Client: How does a nanobody cover an exposed hydrophobic patch while also satisfying the polar backbone groups of the loops around it? That is the problem at this site on a DUF1462 family protein from the Terrabacteria group.

The target sequence is: MEQPVTVRIFGTLIACREGTVDAWRDTAAFARRALGKRFGNRVAVEYYALFSPEMDRFPEVVALVAAGQGQVPLVFVEGELLSSGGKVSVPDIRRRLEAIGLKPQL

The starting nanobody is: EVQLVESGGGLVQPGGSLRLSCAASDYPVSSLETGWYRQAPGKGREFVAAIFIDGGTDYADSVKGRFTISRDNSKNTVYLQMNSLRAEDTAVYYCAAVDLIRNGNFYWGQGTQVTVSS

The two are predicted to dock like this:
């Protein structure tokens, strides 16, 4: 497989204005660094804001949240939902990546 | 529980204008990321516009320059001003919001019909 495994995180653009940070953009950047250390360039972490034009690429995600079946943040690995709501869990993402056959570097 | 109620839809001629309102209840709109999606017959919901907690905005390319989203915290309401309407804008318009501060829940209104027809 020459293309990286894709992790997609769906959240929002802006952190809370009161200084409490669960800005999913920053969480996605952290996940990208941690997973990149473990898997190198064989994993790509993408972040999308639910209130953005890019969501036209993901009608199934919009439909899921419109049906009340998802909470921000949503995490997908290769198109399959890993988690909905709560926190983005790097350990859970790592376990899913290993289960589908990605081997750690180092 | 946040509740969202849309209003202001209707029938309008091409080139006309409408203003949609989305009134929020049970939580301040100033603490929500809020936006509009629309759904034409036979299509999925399509992003239209968003206003973020810090006041920043974003728009779909198809509506840039024609639509303006705004927020009035004193009325707990978000507006979508739609100018230069086209037949392609015909859809049910849904207000949506995310409560990032408390729970990450996504809320939808029931929708308001906008029909652009000569």
């Amino acid at each position: 497989m020459e293309q990286p495994v894709t992790v997609r995180i769906f959240g929002t653009l802006i952190a809370c204005r009161e200084g409490t940070v669960d800005a999913w953009r920053d969480t996605a950047a952290f996940a990208r660094r941690a997973l990149g250390k473990r898997f190198g360039n064989r994993v790509a972490v993408e972040y999308y804001a639910l209130f953005s034009p890019e969501m036209d690429r993901f009608p199934e995600v919009v439909a899921l949240v419109a049906a009340g079946q998802g909470q921000v943040p949503l995490v997908f690995v290769e198109g399959e939902l890993l988690s909905s709501g709560g926190k983005v869990s790097v350990p859970d993402i790592r376990r899913r990546l290993e289960a589908i056959g990605l081997k750690p570097q180092l | 529980e946040v509740q969202l109620v849309e209003s202001g839809g209707g029938l309008v001629q091409p080139g006309g204008s409408l203003r949609l309102s989305c009134a929020a209840s049970d939580y301040p709109v100033s603490s929500l990321e809020t936006g509009w999606y629309r759904q034409a017959p036979g299509k999925g919901r399509e992003f239209v516009a968003a206003i973020f907690i810090d006041g920043g905005t974003d728009y779909a390319d198809s509506v840039k320059g024609r639509f303006t989203i705004s927020r009035d915290n004193s009325k707990n309401t978000v507006y979508l001003q739609m100018n230069s309407l086209r037949a392609e804008d015909t859809a049910v318009y849904y207000c949506a919001a995310v409560d990032l501060i408390r729970n990450g829940n996504f809320y939808w209104g029931q929708g308001t019909q906008v029909t652009v027809s000569s």

Consultant: It takes both nonpolar packing and well-placed hydrogen bonds. All the structures and binding effects we discuss are computed, not measured. In the starting model, target F51 is surrounded by binder residues from the framework and all three complementarity-determining regions (CDRs), while CDR3 also reaches target T12, Q71 and V72. Numbering runs sequentially along each chain, without an antibody scheme. Each mutant is built from and compared with the best design so far, which we call the reference.

Client: What happens with G35Q in CDR1 together with L100F in CDR3?

Consultant: This mutant ranks far lower, so the starting design remains the reference. There, binder G35 only grazes target F51, and binder L100 rests on target T12. The mutant cannot be placed reliably on the target, so there are no new contacts to interpret. Either larger side chain might cause crowding.

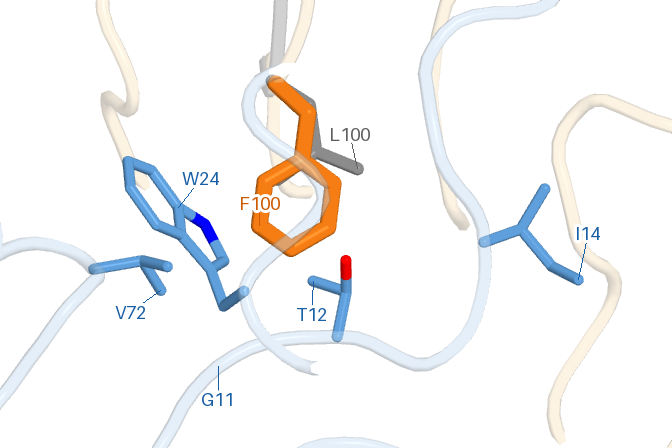
L100F overlaid on the earlier design's pose, with the old side chain in gray, the new one in orange, and target G11, T12, I14, W24 and V72 in blue. Only one of the repeated predictions is pictured each time, with dashes for its possible hydrogen bonds; some don't hold up in repeat predictions, and the text doesn't count them.

Client: What about E33D in CDR1?

Consultant: The ranking is essentially unchanged, and E33 stays. Both acids lie against target F51, and binder F52 gains a contact with that ring. Shortening the side chain while keeping its charge brings no evident advantage.

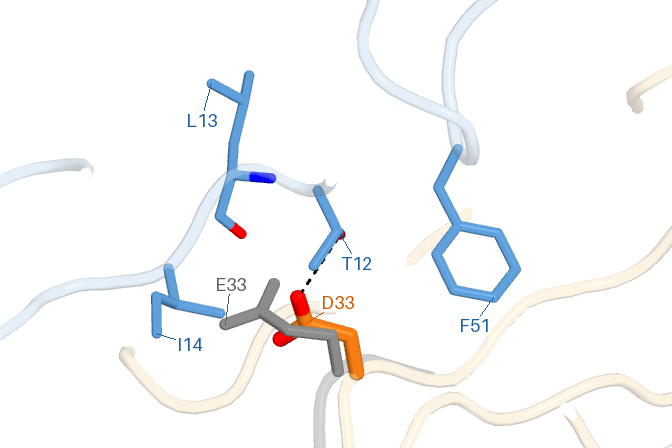
E33D beside target T12, L13, I14 and F51.

Client: How do L100V and F106I fare together in CDR3?

Consultant: The pair is predicted to stabilize the complex, and both enter the reference. Valine keeps leucine's contact with target T12. Isoleucine retains target L50, V65 and V72 but trades F51 for Q71, and binder N103 gains a backbone hydrogen bond to target Q71. Smaller branched side chains may let CDR3 settle against that loop, though this mutant cannot separate their contributions.

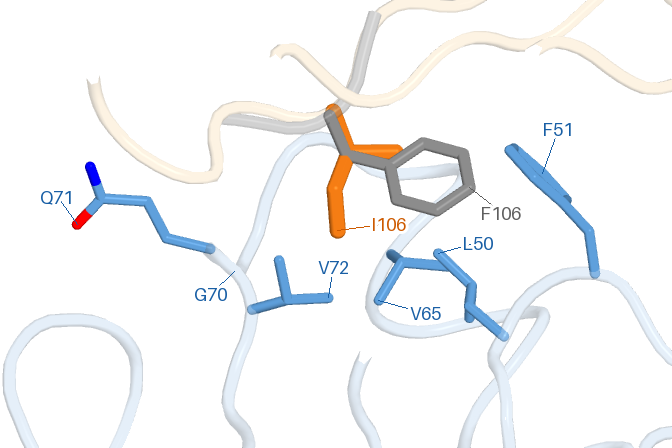
F106I among target L50, F51, V65, G70, Q71 and V72.

Client: And E33N in CDR1?

Consultant: It ranks higher and becomes the reference. Glutamate simply lies against target T12 and F51, whereas asparagine keeps the F51 contact and hydrogen-bonds to T12 and the L13 backbone. Aspartate is similar in size and brings no gain, so the likely advantage is the neutral amide, which can donate hydrogen bonds as well as accept them. Binder Y37, F52 and I53 also pick up target M55, F51 and A15, respectively, while binder V100 leaves target T12.

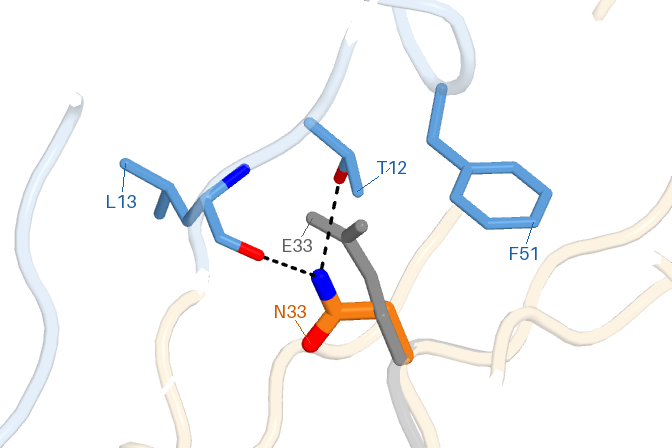
E33N with target T12, L13 and F51.

Client: What does G104F do in CDR3?

Consultant: It is predicted to stabilize the complex and is carried forward. Glycine offers only a backbone-to-backbone hydrogen bond with target V72. Phenylalanine preserves that bond and lays its ring against target I14 and V72, while binder V100 also reaches I14. Covering these nonpolar side chains plausibly explains the gain.

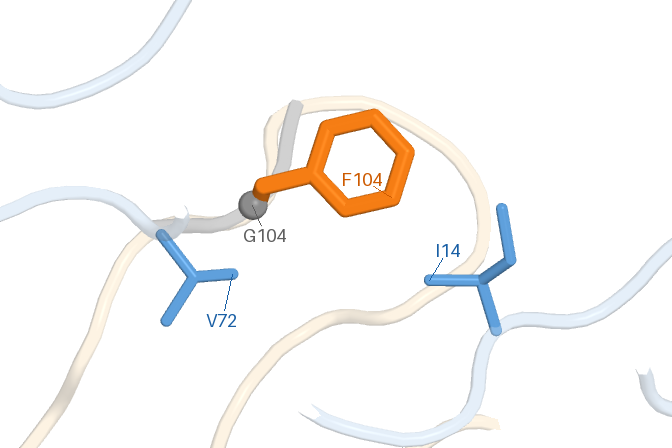
G104F next to target I14 and V72.

Client: What about its neighbor, with N105R?

Consultant: That ranks about level with the reference, which keeps N105. Asparagine hydrogen-bonds to target Q71, and arginine leans against it instead. This particular hydrogen bond appears to be replaceable.

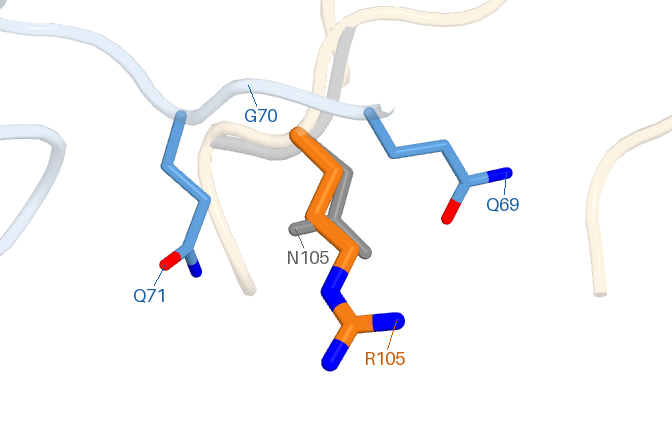
N105R near target Q69, G70 and Q71.

Client: Suppose I106F restores the original CDR3 residue?

Consultant: The mutant ranks lower, so I106 stays. In the reference, isoleucine touches target L50, V65, G70, Q71 and V72, and its backbone hydrogen-bonds to that of G70. Phenylalanine regains target F51 but loses G70 and Q71, including that bond, and binder V98 loses target T12. The ring seems to fit this loop less well, suggesting that F106I contributes to the earlier paired gain.

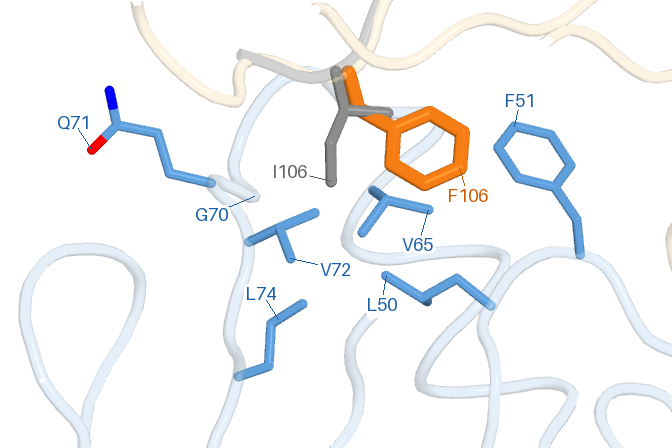
I106F among target L50, F51, V65, G70, Q71, V72 and L74.

Client: How about D58N in CDR2 with A96I in CDR3?

Consultant: Together they rank higher, and the reference takes both. Binder D58 rests on target P53, whereas N58 hydrogen-bonds to the backbone of target F51. Binder residue 96 touches F51 before and after, while binder Y37 loses its contact with it. The amide supplies a donor that aspartate lacks, and isoleucine may fill more space beside the ring, but neither can be credited alone.

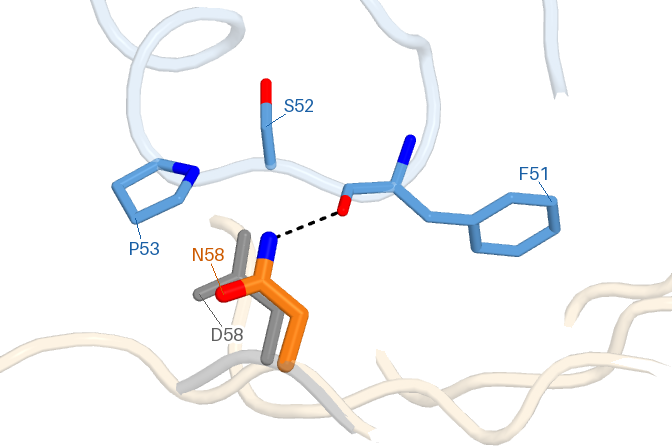
D58N beside target F51, S52 and P53.

Client: What is the effect of N103H in CDR3?

Consultant: Predicted stability hardly moves, and N103 is retained. Both residues make a backbone hydrogen bond to target Q71, which may be why the choice of side chain matters little.

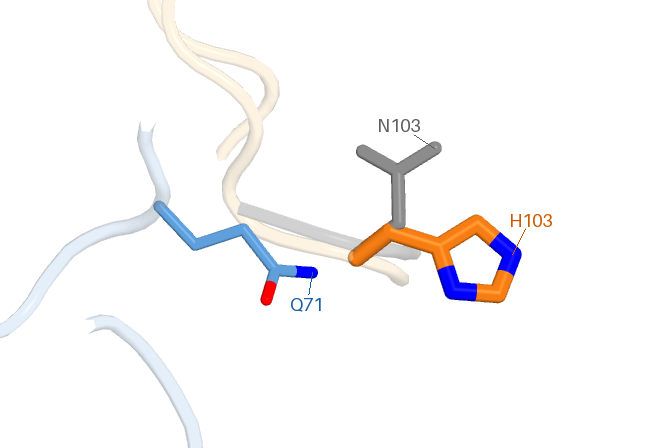
N103H with target Q71.

Client: And V98W combined with I106L, both in CDR3?

Consultant: They are predicted to destabilize the complex severely, and neither is kept. Binder V98 fits against target T12, F51 and V72, and tryptophan extends to G11 and L50 as well. Leucine touches target L50 and V65 but gives up isoleucine's contacts with G70, Q71 and V72, including the backbone bond. Binder N33 loses its hydrogen bond to target T12, and binder Y37 and I53 lose target M55 and T20. The bulky ring may push the surfaces apart, although leucine could share the blame.

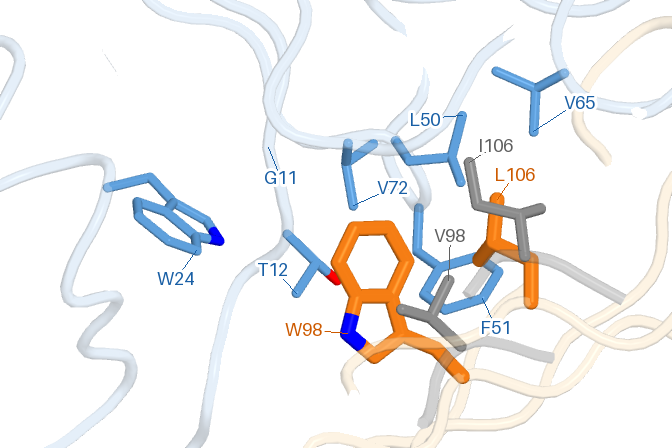
V98W and I106L with target G11, T12, W24, L50, F51, V65 and V72.

Client: What if I106L is paired with F104G instead?

Consultant: This ranks far lower, leaving the reference unchanged. Glycine keeps the backbone bond to target V72 but forfeits the ring's packing against I14 and V72. Leucine touches the same target residues as isoleucine, yet loses the backbone bond to G70. Removing the ring probably costs what adding it gains, while leucine's own share remains unresolved.

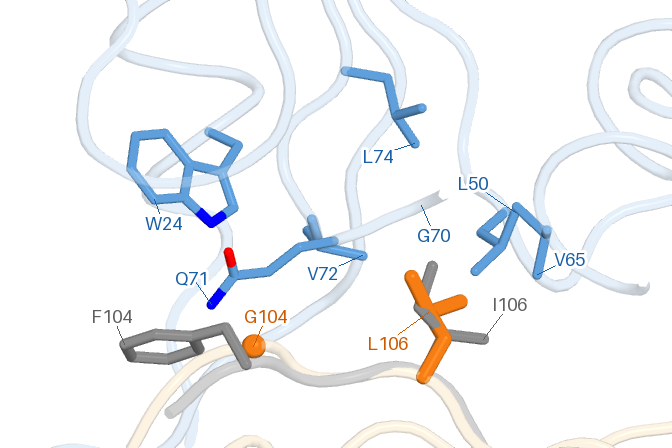
I106L and F104G with target W24, L50, V65, G70, Q71, V72 and L74.

Client: How does D54S in CDR2 compare?

Consultant: It ranks about the same, so D54 remains. Aspartate touches and hydrogen-bonds to target T20, which serine scarcely reaches. Perhaps water compensates for the lost bond, but the contacts alone do not explain the tie.

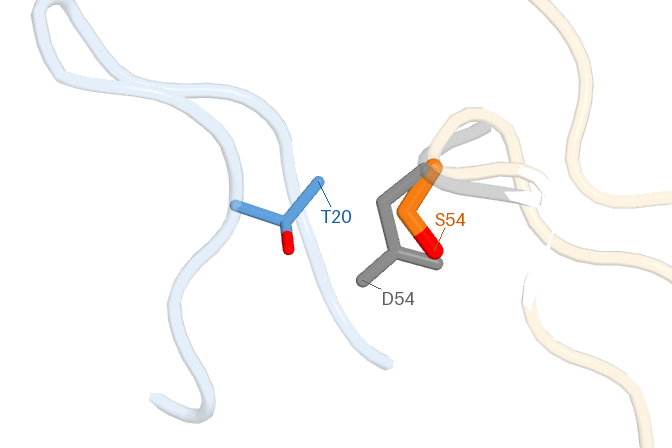
D54S beside target T20.

Client: What comes of I101F in CDR3?

Consultant: No appreciable change in stability is predicted, and I101 stays. Either side chain rests on target A15, whose small methyl group may offer a ring little extra surface to cover.

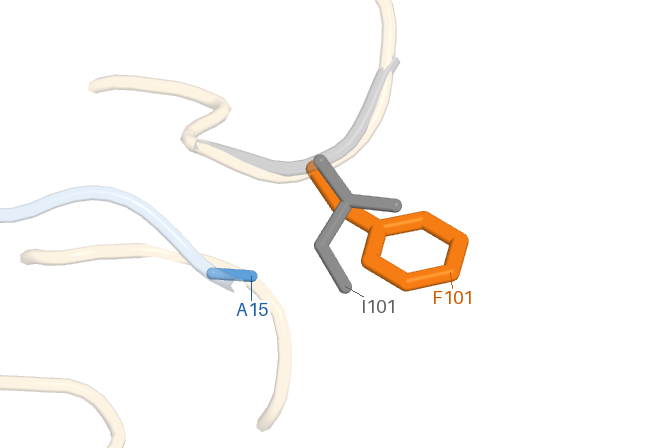
I101F next to target A15.

Client: And Y59L in CDR2?

Consultant: Mutant and reference rank alike, so Y59 is kept. Tyrosine and leucine both merely brush target P53, consistent with a position at the margin of the interface.

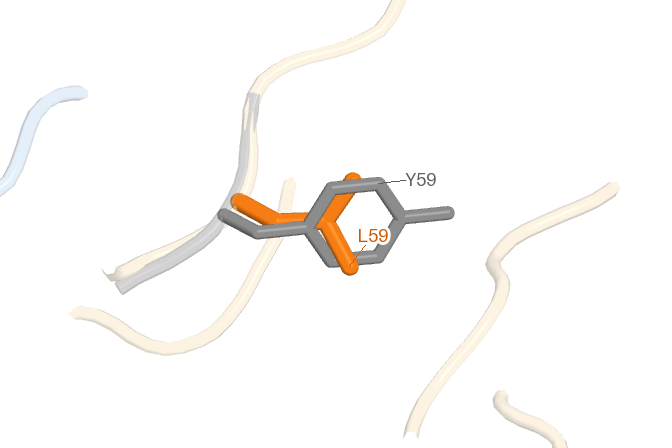
Y59L, with no target residue near enough to be drawn.

Client: What about G35T in CDR1 plus V98L in CDR3?

Consultant: The combination ranks far lower and is set aside. In the reference, binder G35 sits just within reach of target F51, and binder V98 meets target T12, F51 and V72. The mutant has no trustworthy modelled arrangement. Crowding near F51 is a possibility, but this pair cannot show which substitution is responsible.

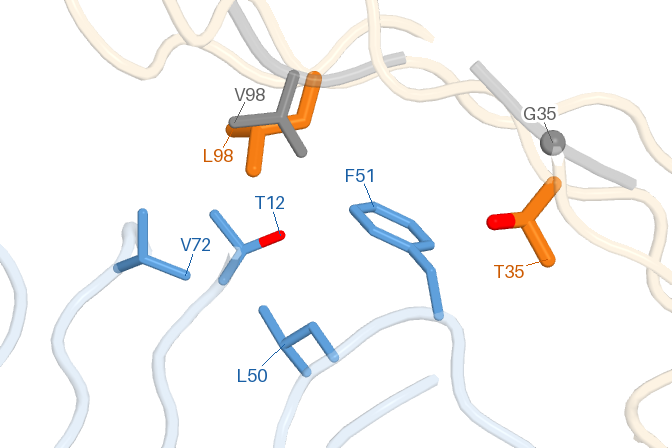
V98L and G35T with target T12, L50, F51 and V72.

Client: How does F52Y in CDR2 fare?

Consultant: Its predicted effect is roughly neutral, and F52 stays. Both rings lie against target L13 and F51, and the added hydroxyl makes no new hydrogen bond to the target.

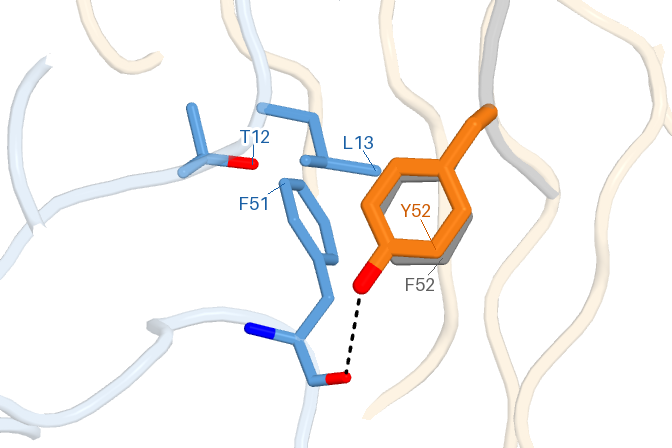
F52Y near target T12, L13 and F51.

Client: What does I96V do in CDR3?

Consultant: The ranking holds steady, with I96 retained. Valine still reaches target F51, so isoleucine's extra carbon appears dispensable. This does not tell us whether the original alanine would serve equally well.

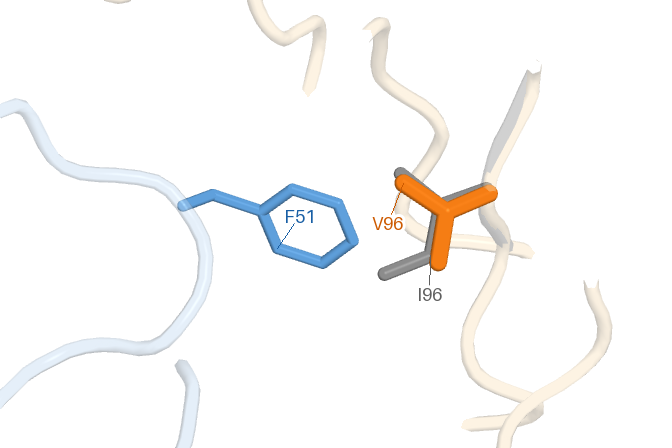
I96V beside target F51.

Client: What happens with I106Q in CDR3?

Consultant: It is predicted to destabilize the complex and is not adopted. Glutamine hydrogen-bonds to the backbones of target G70 and V72 but loses isoleucine's packing against V65 and G70. Binder F104 gains a backbone bond to target Q71 while losing both its bond and its packing with V72, and binder V98 loses target T12. The new polar contacts apparently fail to repay the lost hydrophobic fit.

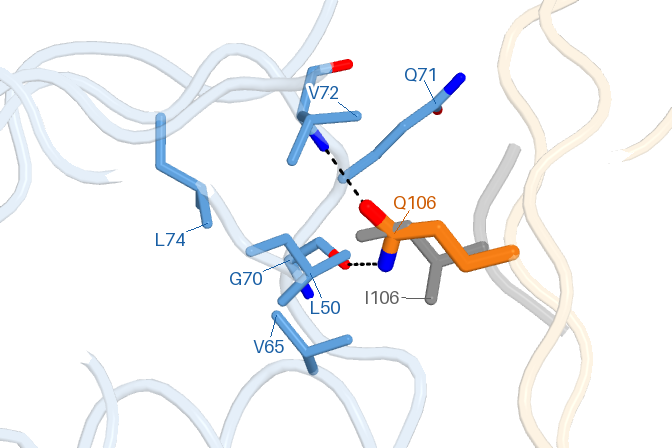
I106Q among target L50, V65, G70, Q71, V72 and L74.

Client: And V98L by itself in CDR3?

Consultant: It ranks far lower, so V98 stays. Leucine touches target T12, F51 and V72 just as valine does, and the only lost contact is between binder I106 and target Q71. That hardly explains so large a drop, though the space may require valine's compact shape. This substitution could account for the result with G35T, leaving threonine's own effect unknown.

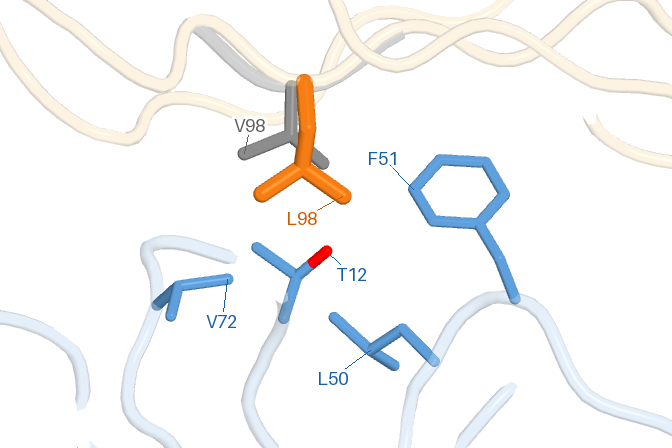
V98L with target T12, L50, F51 and V72.

Client: Which design comes out best overall?

Consultant: The one carrying E33N, D58N, A96I, L100V, G104F and F106I. It ranks far higher than the start, and its interface is predicted with confidence, although whether it really binds is unknown.

Its sequence is: EVQLVESGGGLVQPGGSLRLSCAASDYPVSSLNTGWYRQAPGKGREFVAAIFIDGGTNYADSVKGRFTISRDNSKNTVYLQMNSLRAEDTAVYYCIAVDVIRNFNIYWGQGTQVTVSS

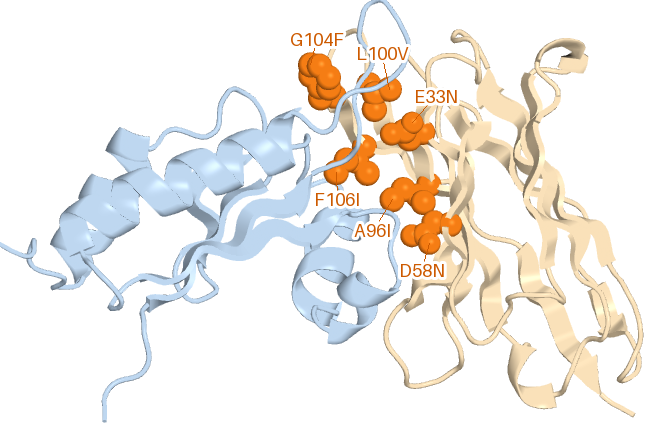
The whole final complex, with the target in pale blue, the binder in pale orange, and side chains that differ from the start as orange spheres.

Client: So what does this target want from a binder?

Consultant: The predictions favor a close nonpolar enclosure for target F51, supplied here by binder F47, A50, F52, I96 and V98. Either phenylalanine or tyrosine serves at 52, and either isoleucine or valine at 96. Beside that enclosure they favor a neutral amide at binder 33, bonding to target T12 and L13. An amide at 58 also fits, though its support comes only from a paired substitution.

Along CDR3, they favor an aromatic ring at 104 over target I14 and V72, and isoleucine at 106 against target V65 and the G70 to V72 loop, with both binder residues keeping their backbone hydrogen bonds. Binder framework residues Y37 and W108 cover the helical surface around target V62, although no mutant probes them. Binder positions 54, 59, 101, 103 and 105 each tolerate the one alternative examined.

The predictions argue against an acid at binder 33, a larger side chain at 98, glycine at 104, and phenylalanine or glutamine at 106. Enlarging G35 or placing leucine at 106 also calls for caution, though both appear only in pairs. Overall, they favor added bulk or hydrogen bonds where these leave the packing around target F51 and the backbone pairing with target G70 and V72 in place.